# Side-chain swaps in a nanobody against a DUF4873 protein

The target was a DUF4873 domain-containing protein from an Acidimicrobiia bacterium.

Target sequence: MSYQGYVRVIGEGGNILDVVEASLGAIDHPGHRWGGTMIVWSGGALDGKTMMVDLEVPGSFRAPALILPGPVSGKQRQVSVLGSGDSPFGS

Starting nanobody, numbered sequentially: QVQLQESGGGLVQAGGSLRLSCAASGNKYALRSAGWYRQAPGKEREFVAAILSDDSTYYADSVKGRFTISRDNAKNTVYLQMNSLKPEDTAVYYCASKTTGYWGQGTQVTVSS

Predicted starting complex, target first:
């Protein structure tokens, strides 16, 4: 099961940090059942940071995730996503 | 090859209004998904508002109810209507094409108390 589309990235206070395009799917990783990538812009709040966020797929629950810096492609940066708990997509 | 040009910034008193514009050239689809971001001195650039290809809109909590993002596809332009401005809204405002990843150069908004 996979998801391609926009997600809301939610910070510690419940604030929307950004709305970004994500590619999410099932992964086989200790402690993480789902993950993938997000596309962010350089200089934004998510650029170059390792942090815990909640991700909200439209119409689904907010799911905790660890995000990590990834490679730069032009004016955008990939951010790796390691989700926690149940996947918020596939409903 | 995409160019984004912001305009409409300036100095305004608290409680006032400004309307920012972002015109795109070089790609007529550049603003199909677009956003506004801002950066105050000494702070990181933060999300303000977004408008997506299905016309869905999203706002940061700090601006919700005061700011409105809109789009005119015929003019390949996105707008940010800013009402009830506060000194904490002082920042450089950037338009971004979420479709292409290009940023504008930014326009200064200064709100005096």

All structures and binding changes were predicted by a computational model, not measured.

Mutant 1. The binder's Leu52, in CDR2, lay against the target's Tyr6 and Val19 and was swapped to Val. Judged against the starting baseline, the predicted hold was neither firmer nor looser, so Leu stayed. The shorter Val reached only Tyr6, suggesting that the Val19 contact was dispensable here.

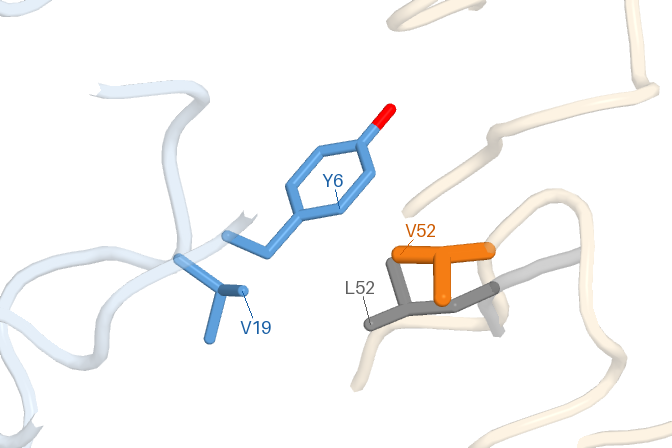
Leu52 to Val beside target Tyr6 and Val19, with the old side chain gray, the new one orange and target residues blue. Only one of the repeated predictions is pictured each time, with dashes for its possible hydrogen bonds; only those that persist from model to model count as bonds in the text.

Mutant 2. Ser33 to Phe, in CDR1, was paired with Tyr59 to Val, in CDR2. The serine had hydrogen-bonded to the target's Tyr6, while the tyrosine grazed its Ile16. With both swaps, the binder was predicted to outbind the baseline, and both were kept. Phe33 spread across the target's Tyr6, Val19, Val20 and Glu21, and the binder's Ala50 met Val19, whereas Val59 still only grazed Ile16. Broader packing on the target's strands was a plausible reason, although neither swap was tested alone.

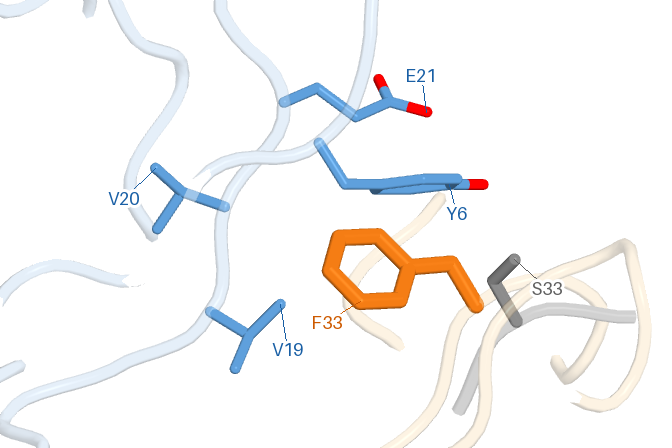
Ser33 to Phe, with target Tyr6, Val19, Val20 and Glu21.

Mutant 3. Thr99, a CDR3 residue with no lasting target contact, became Tyr. Predicted affinity stood below the baseline's. The ring merely brushed the target's Trp41 and Gln76, while the binder's Phe33 lost contact with target Glu21. The swap may have disturbed existing packing for little return.

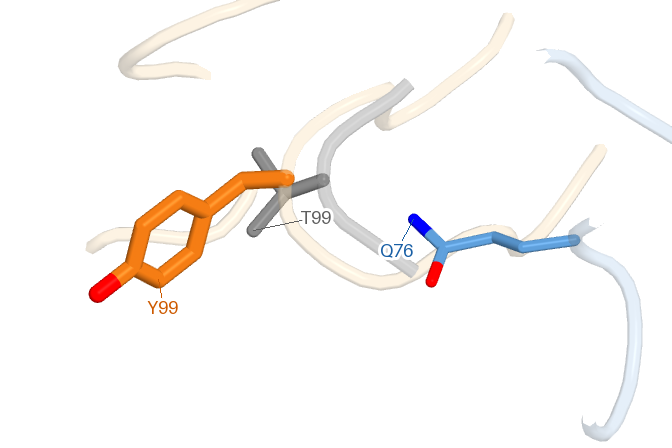
Thr99 to Tyr, with target Gln76.

Mutant 4. Lys98 to Asn and Gly101 to Pro were made together in CDR3. The lysine had formed a salt bridge with the target's Asp18 and a hydrogen bond to its Val19 backbone; the glycine had skimmed its Trp41, Lys75 and Gln76. The pair sharply reduced predicted binding, and no reliable bound structure emerged. Either the lost charge or a loop stiffened by proline could have been responsible.

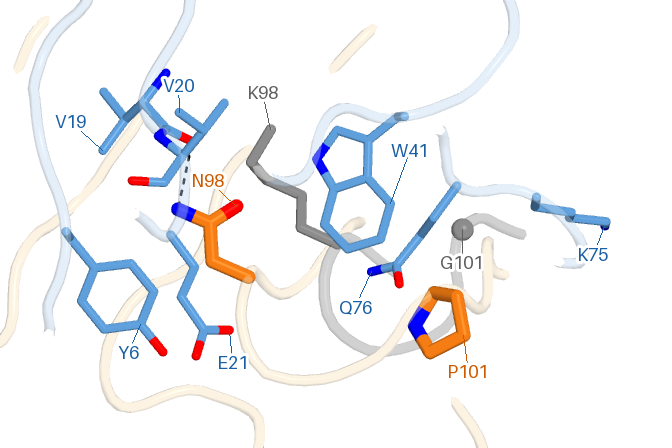
Lys98 to Asn and Gly101 to Pro, with target residues including Val19, Trp41, Lys75 and Gln76.

Mutant 5. Tyr102 in CDR3, which rested on the target's loop residue Lys75, became His. The mutant was expected to be about as able to bind as the baseline and was not kept. His102 made no persistent contact, implying that packing on Lys75 had contributed little.

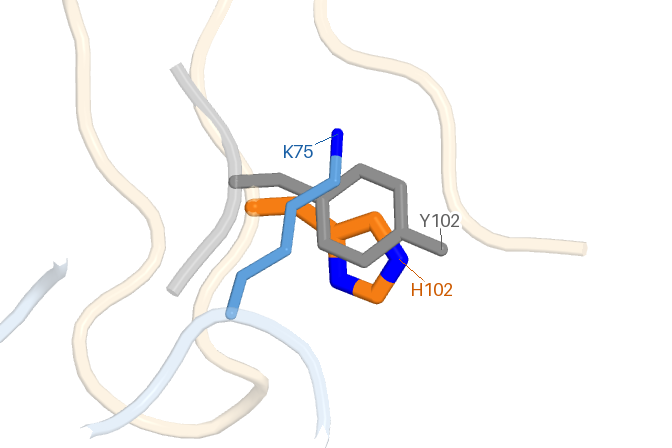
Tyr102 to His, with target Lys75.

Mutant 6. Lys98, the binder's link to the target's Asp18 and Val19 backbone, was swapped to Trp. The modelled hold was looser than the baseline's. Trp98 lay against the target's Val20, Ile39, Val40 and Trp41, and contacts shifted elsewhere, including a new backbone hydrogen bond between binder Arg45 and target Ala45. These gains apparently could not replace the lysine's polar bonds.

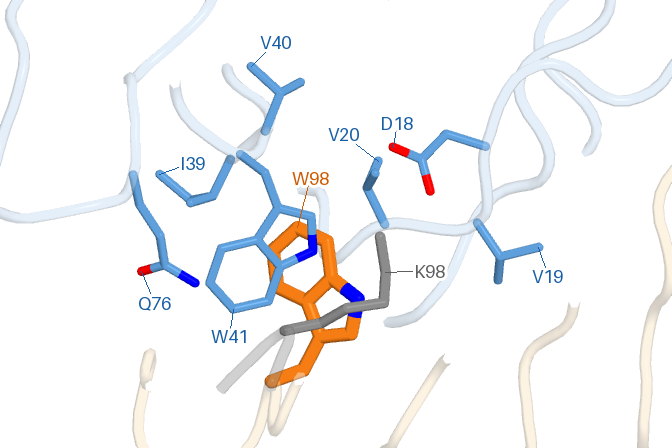
Lys98 to Trp, with target residues including Asp18, Val19, Val20 and Trp41.

Mutant 7. Leu52 to Phe was combined with Thr99 to Leu. In this baseline the leucine touched the target's Tyr6, and the threonine had no regular partner. With these swaps, the binder was predicted to underperform the baseline by a wide margin. The model could not place it with confidence. Crowding near Tyr6 was possible, but the swaps' effects could not be separated.

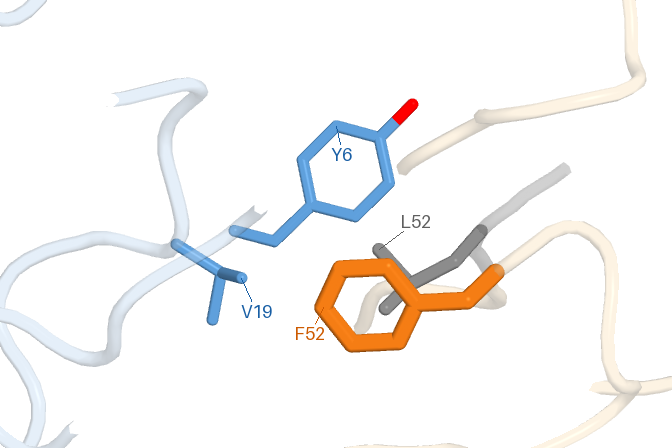
Leu52 to Phe, with target Tyr6 and Val19.

Mutant 8. Thr99, still without a stable target contact, became His. Computed affinity stood roughly level with the baseline's, so Thr remained. His99 hydrogen-bonded through its backbone to the target's Gln76, but the extra bond brought no evident benefit.

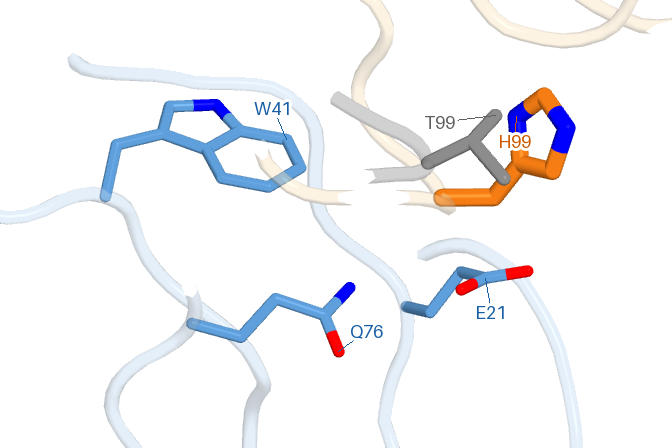
Thr99 to His, with target Glu21, Trp41 and Gln76.

Mutant 9. Tyr102, packed against the target's Lys75, was swapped to Ser. This boosted predicted binding and set a new baseline. Ser102 only grazed the target's Trp41, but the binder's Ala96 now settled against that ring, while a salt bridge from binder Glu44 to target Lys49 disappeared. A small residue may have let CDR3 sit closer to Trp41, which would also explain why the larger His had not helped.

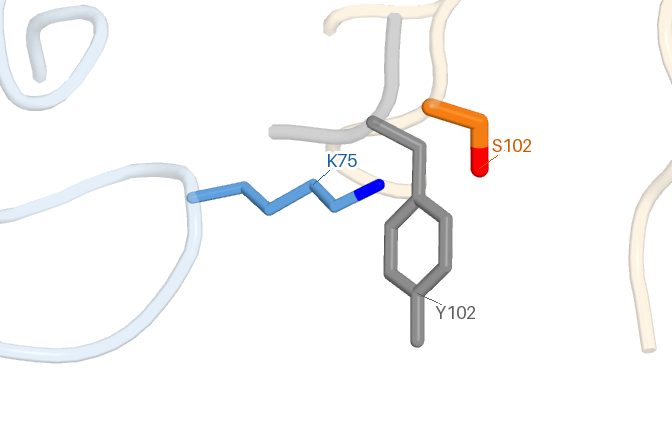
Tyr102 to Ser, with target Lys75.

Mutant 10. Phe33 to Leu was paired with Ser102 to Asp. The phenylalanine had covered the target's Tyr6, Val19, Val20 and Glu21, and the serine had brushed its Trp41. The mutant was predicted to be less able to bind than the baseline. Leu33 retained only Tyr6, and the binder's Tyr37 and Ala96 lost contact with Trp41. Asp102 formed a salt bridge with target Lys75 and the Glu44 bridge returned, but these seemingly did not offset the lost packing.

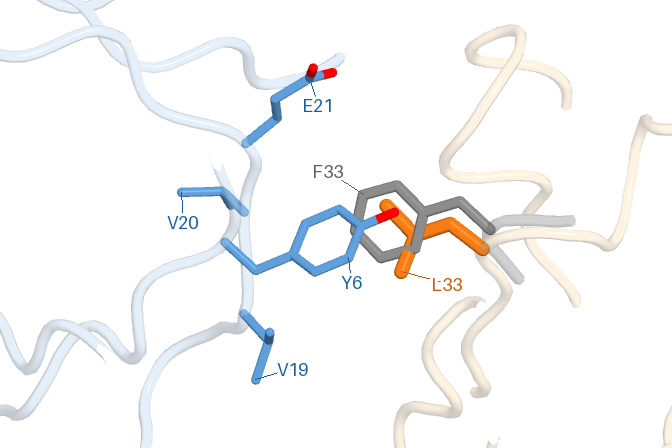
Phe33 to Leu, with target Tyr6, Val19, Val20 and Glu21.

Mutant 11. Gly101, which lightly touched the target's Trp41, Lys75 and Gln76, became Trp. The predicted hold was about as firm as the baseline's, and Gly stayed. Trp101 packed against the target's Ile39, Val40, Trp41 and Gln76, so there was evidently room for it. The contacts did not explain why it gave no advantage.

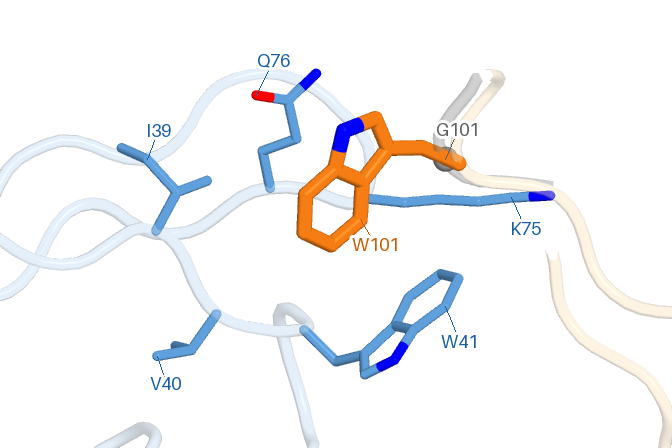
Gly101 to Trp, with target Ile39, Val40, Trp41, Lys75 and Gln76.

Mutant 12. Lys98 was swapped to Leu. Besides bonding to the target's Asp18 and Val19, the lysine by now lay against its Trp41 and made a backbone hydrogen bond to its Gln76. With Leu, the binder was predicted to fall far short of the baseline. No dependable binding arrangement was found, probably because a purely nonpolar side chain could neither pair with Asp18 nor donate a hydrogen bond.

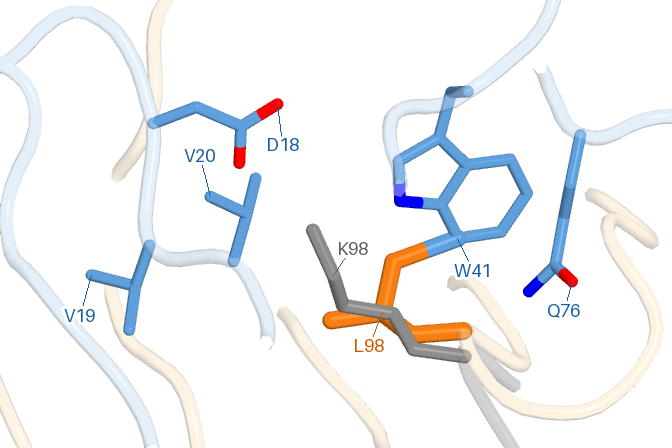
Lys98 to Leu, with target Asp18, Val19, Val20, Trp41 and Gln76.

Mutant 13. Tyr58 in CDR2, resting on the target's Arg8 and Val19, became His. Predicted affinity stood above the baseline's, and the swap was carried forward. His58 kept the same partners, and the binder's Leu52 regained contact with Val19. A subtle improvement in fit was possible, but the contacts offered no clear explanation.

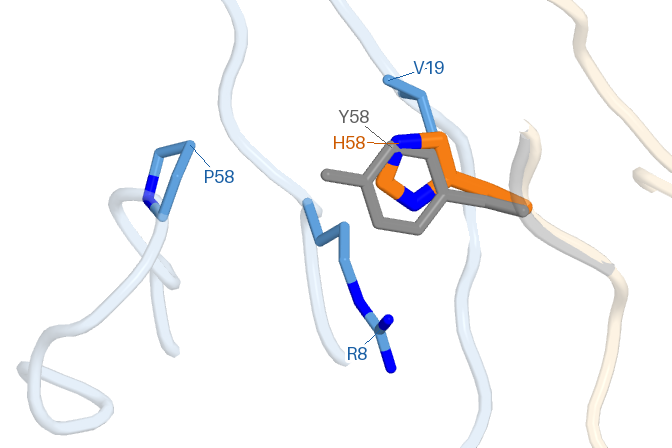
Tyr58 to His, with target Arg8, Val19 and Pro58.

Mutant 14. The new His58, against the target's Arg8 and Val19, was swapped to Trp. This left predicted binding essentially as it was, and His was retained. Trp58 touched the same residues, although the binder's Leu52 slipped off Val19. Neither small ring size nor that leucine contact therefore seemed to account for histidine's advantage over tyrosine.

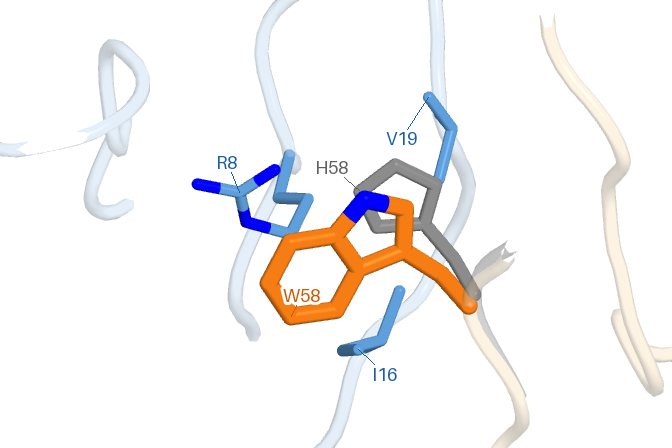
His58 to Trp, with target Arg8, Ile16 and Val19.

Mutant 15. Lys98, in contact with the target's Asp18, Val19, Trp41 and Gln76, became Pro. The mutant was expected to be less able to bind than the baseline. Pro98 preserved the Trp41 and Gln76 contacts but lost the bonds to Asp18 and Val19, again suggesting that the lysine's charged tip mattered. The binder's Leu52 and Ser53 also lost contacts, while its Asp61 reached target Asn15.

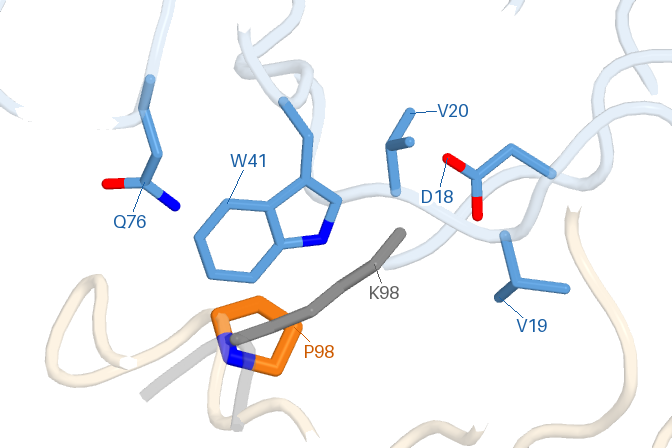
Lys98 to Pro, with target Asp18, Val19, Val20, Trp41 and Gln76.

Mutant 16. Gly101, skimming the target's Trp41, Lys75 and Gln76, became Tyr. Judged against the baseline, the modelled hold was looser. Tyr101 lay on the target's Ile39, Trp41 and Gln76, but the binder's Lys98 lost its backbone hydrogen bond to Gln76. Since Trp had been tolerated, a shift in the loop seemed a likelier cause than bulk alone.

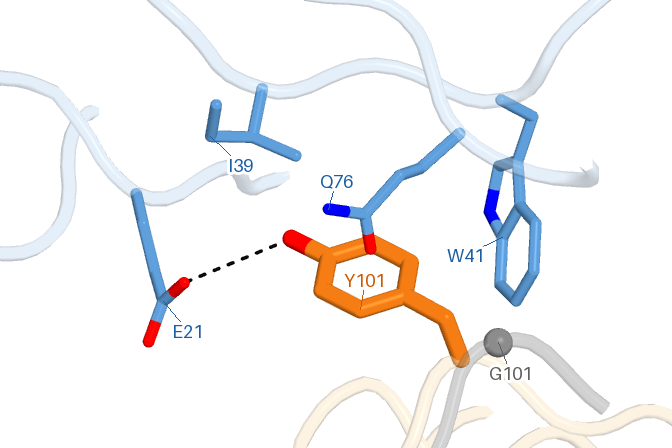
Gly101 to Tyr, with target Glu21, Ile39, Trp41 and Gln76.

Mutant 17. Phe33 to Asn was combined with His58 to Glu. The phenylalanine had spanned the target's Tyr6, Val19, Val20 and Glu21, and the histidine its Arg8 and Val19. With both swaps, the binder was predicted to underperform the baseline. Glu58 added a salt bridge to Arg8, but Asn33 touched only Tyr6, and the binder's Ser53 and Lys98 lost hydrogen bonds to target Tyr6 and Gln76, respectively. As in mutant 10, a new charge pair apparently failed to compensate for lost aromatic packing, though neither swap was isolated.

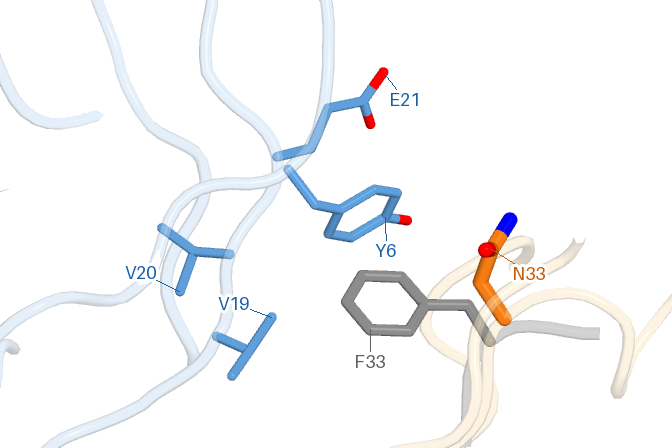
Phe33 to Asn, with target Tyr6, Val19, Val20 and Glu21.

Mutant 18. Leu52 to Phe was paired with Ser97 to Phe, in CDR3. The leucine had rested on the target's Tyr6 and Val19, and the serine had just reached its Trp41. Predicted affinity stood far below the baseline's, and the complex could not be modelled convincingly. Phe52 was common to this mutant and mutant 7, which cast suspicion on it without proving it responsible.

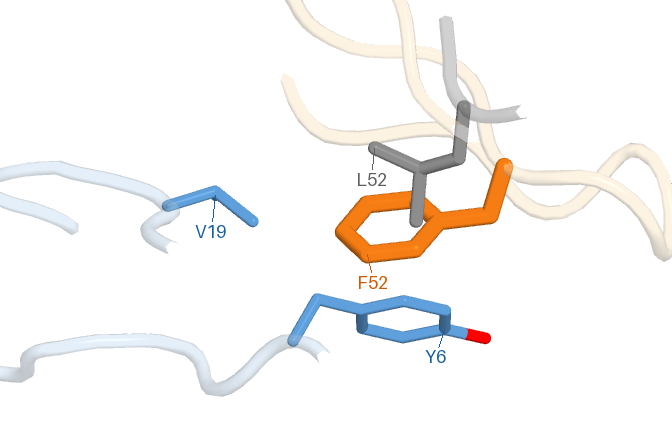
Leu52 to Phe, with target Tyr6 and Val19.

The best design was mutant 13, carrying Ser33 to Phe, Tyr58 to His, Tyr59 to Val and Tyr102 to Ser. It was predicted to bind far better than the starting nanobody, with moderate confidence in the modelled interface.

Final sequence: QVQLQESGGGLVQAGGSLRLSCAASGNKYALRFAGWYRQAPGKEREFVAAILSDDSTHVADSVKGRFTISRDNAKNTVYLQMNSLKPEDTAVYYCASKTTGSWGQGTQVTVSS

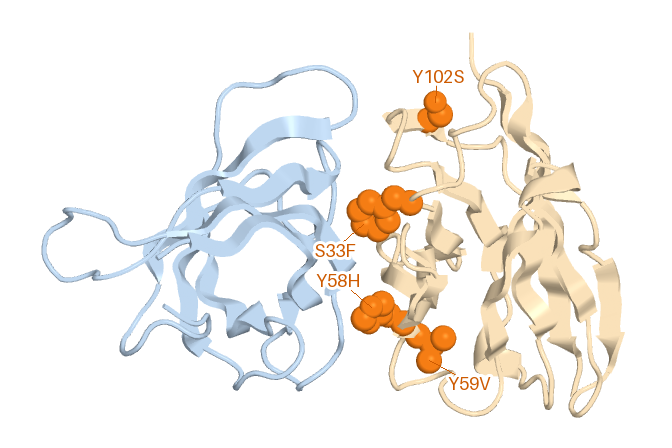
The final complex, with the target pale blue, the binder pale orange and side chains that differ from the start as orange spheres.

The predictions favored a binder that covered the target's strands around Tyr6, Val19 and Trp41 while supplying a positive charge to its Asp18. On the binder, Lys98 was the clearest requirement, since every replacement weakened predicted binding. The aromatic Phe33 appeared to suit the patch of target Tyr6 and Val19 to Glu21, although it was never varied alone. Binder position 52 accepted aliphatic Leu or Val, position 58 favored His or Trp against target Arg8 and Val19, and position 102 favored the small Ser. The untested framework residues also carried the interface: Tyr37 hydrogen-bonded to target Asp18 and Trp41, Phe47 covered target Ile16 to Val19, and Trp103 rested on Trp41.

The predictions argued against removing the binder's charge at 98, placing Tyr at 99 or 101 and, less certainly, placing Phe at 52 or trading the ring at 33 for salt bridges elsewhere.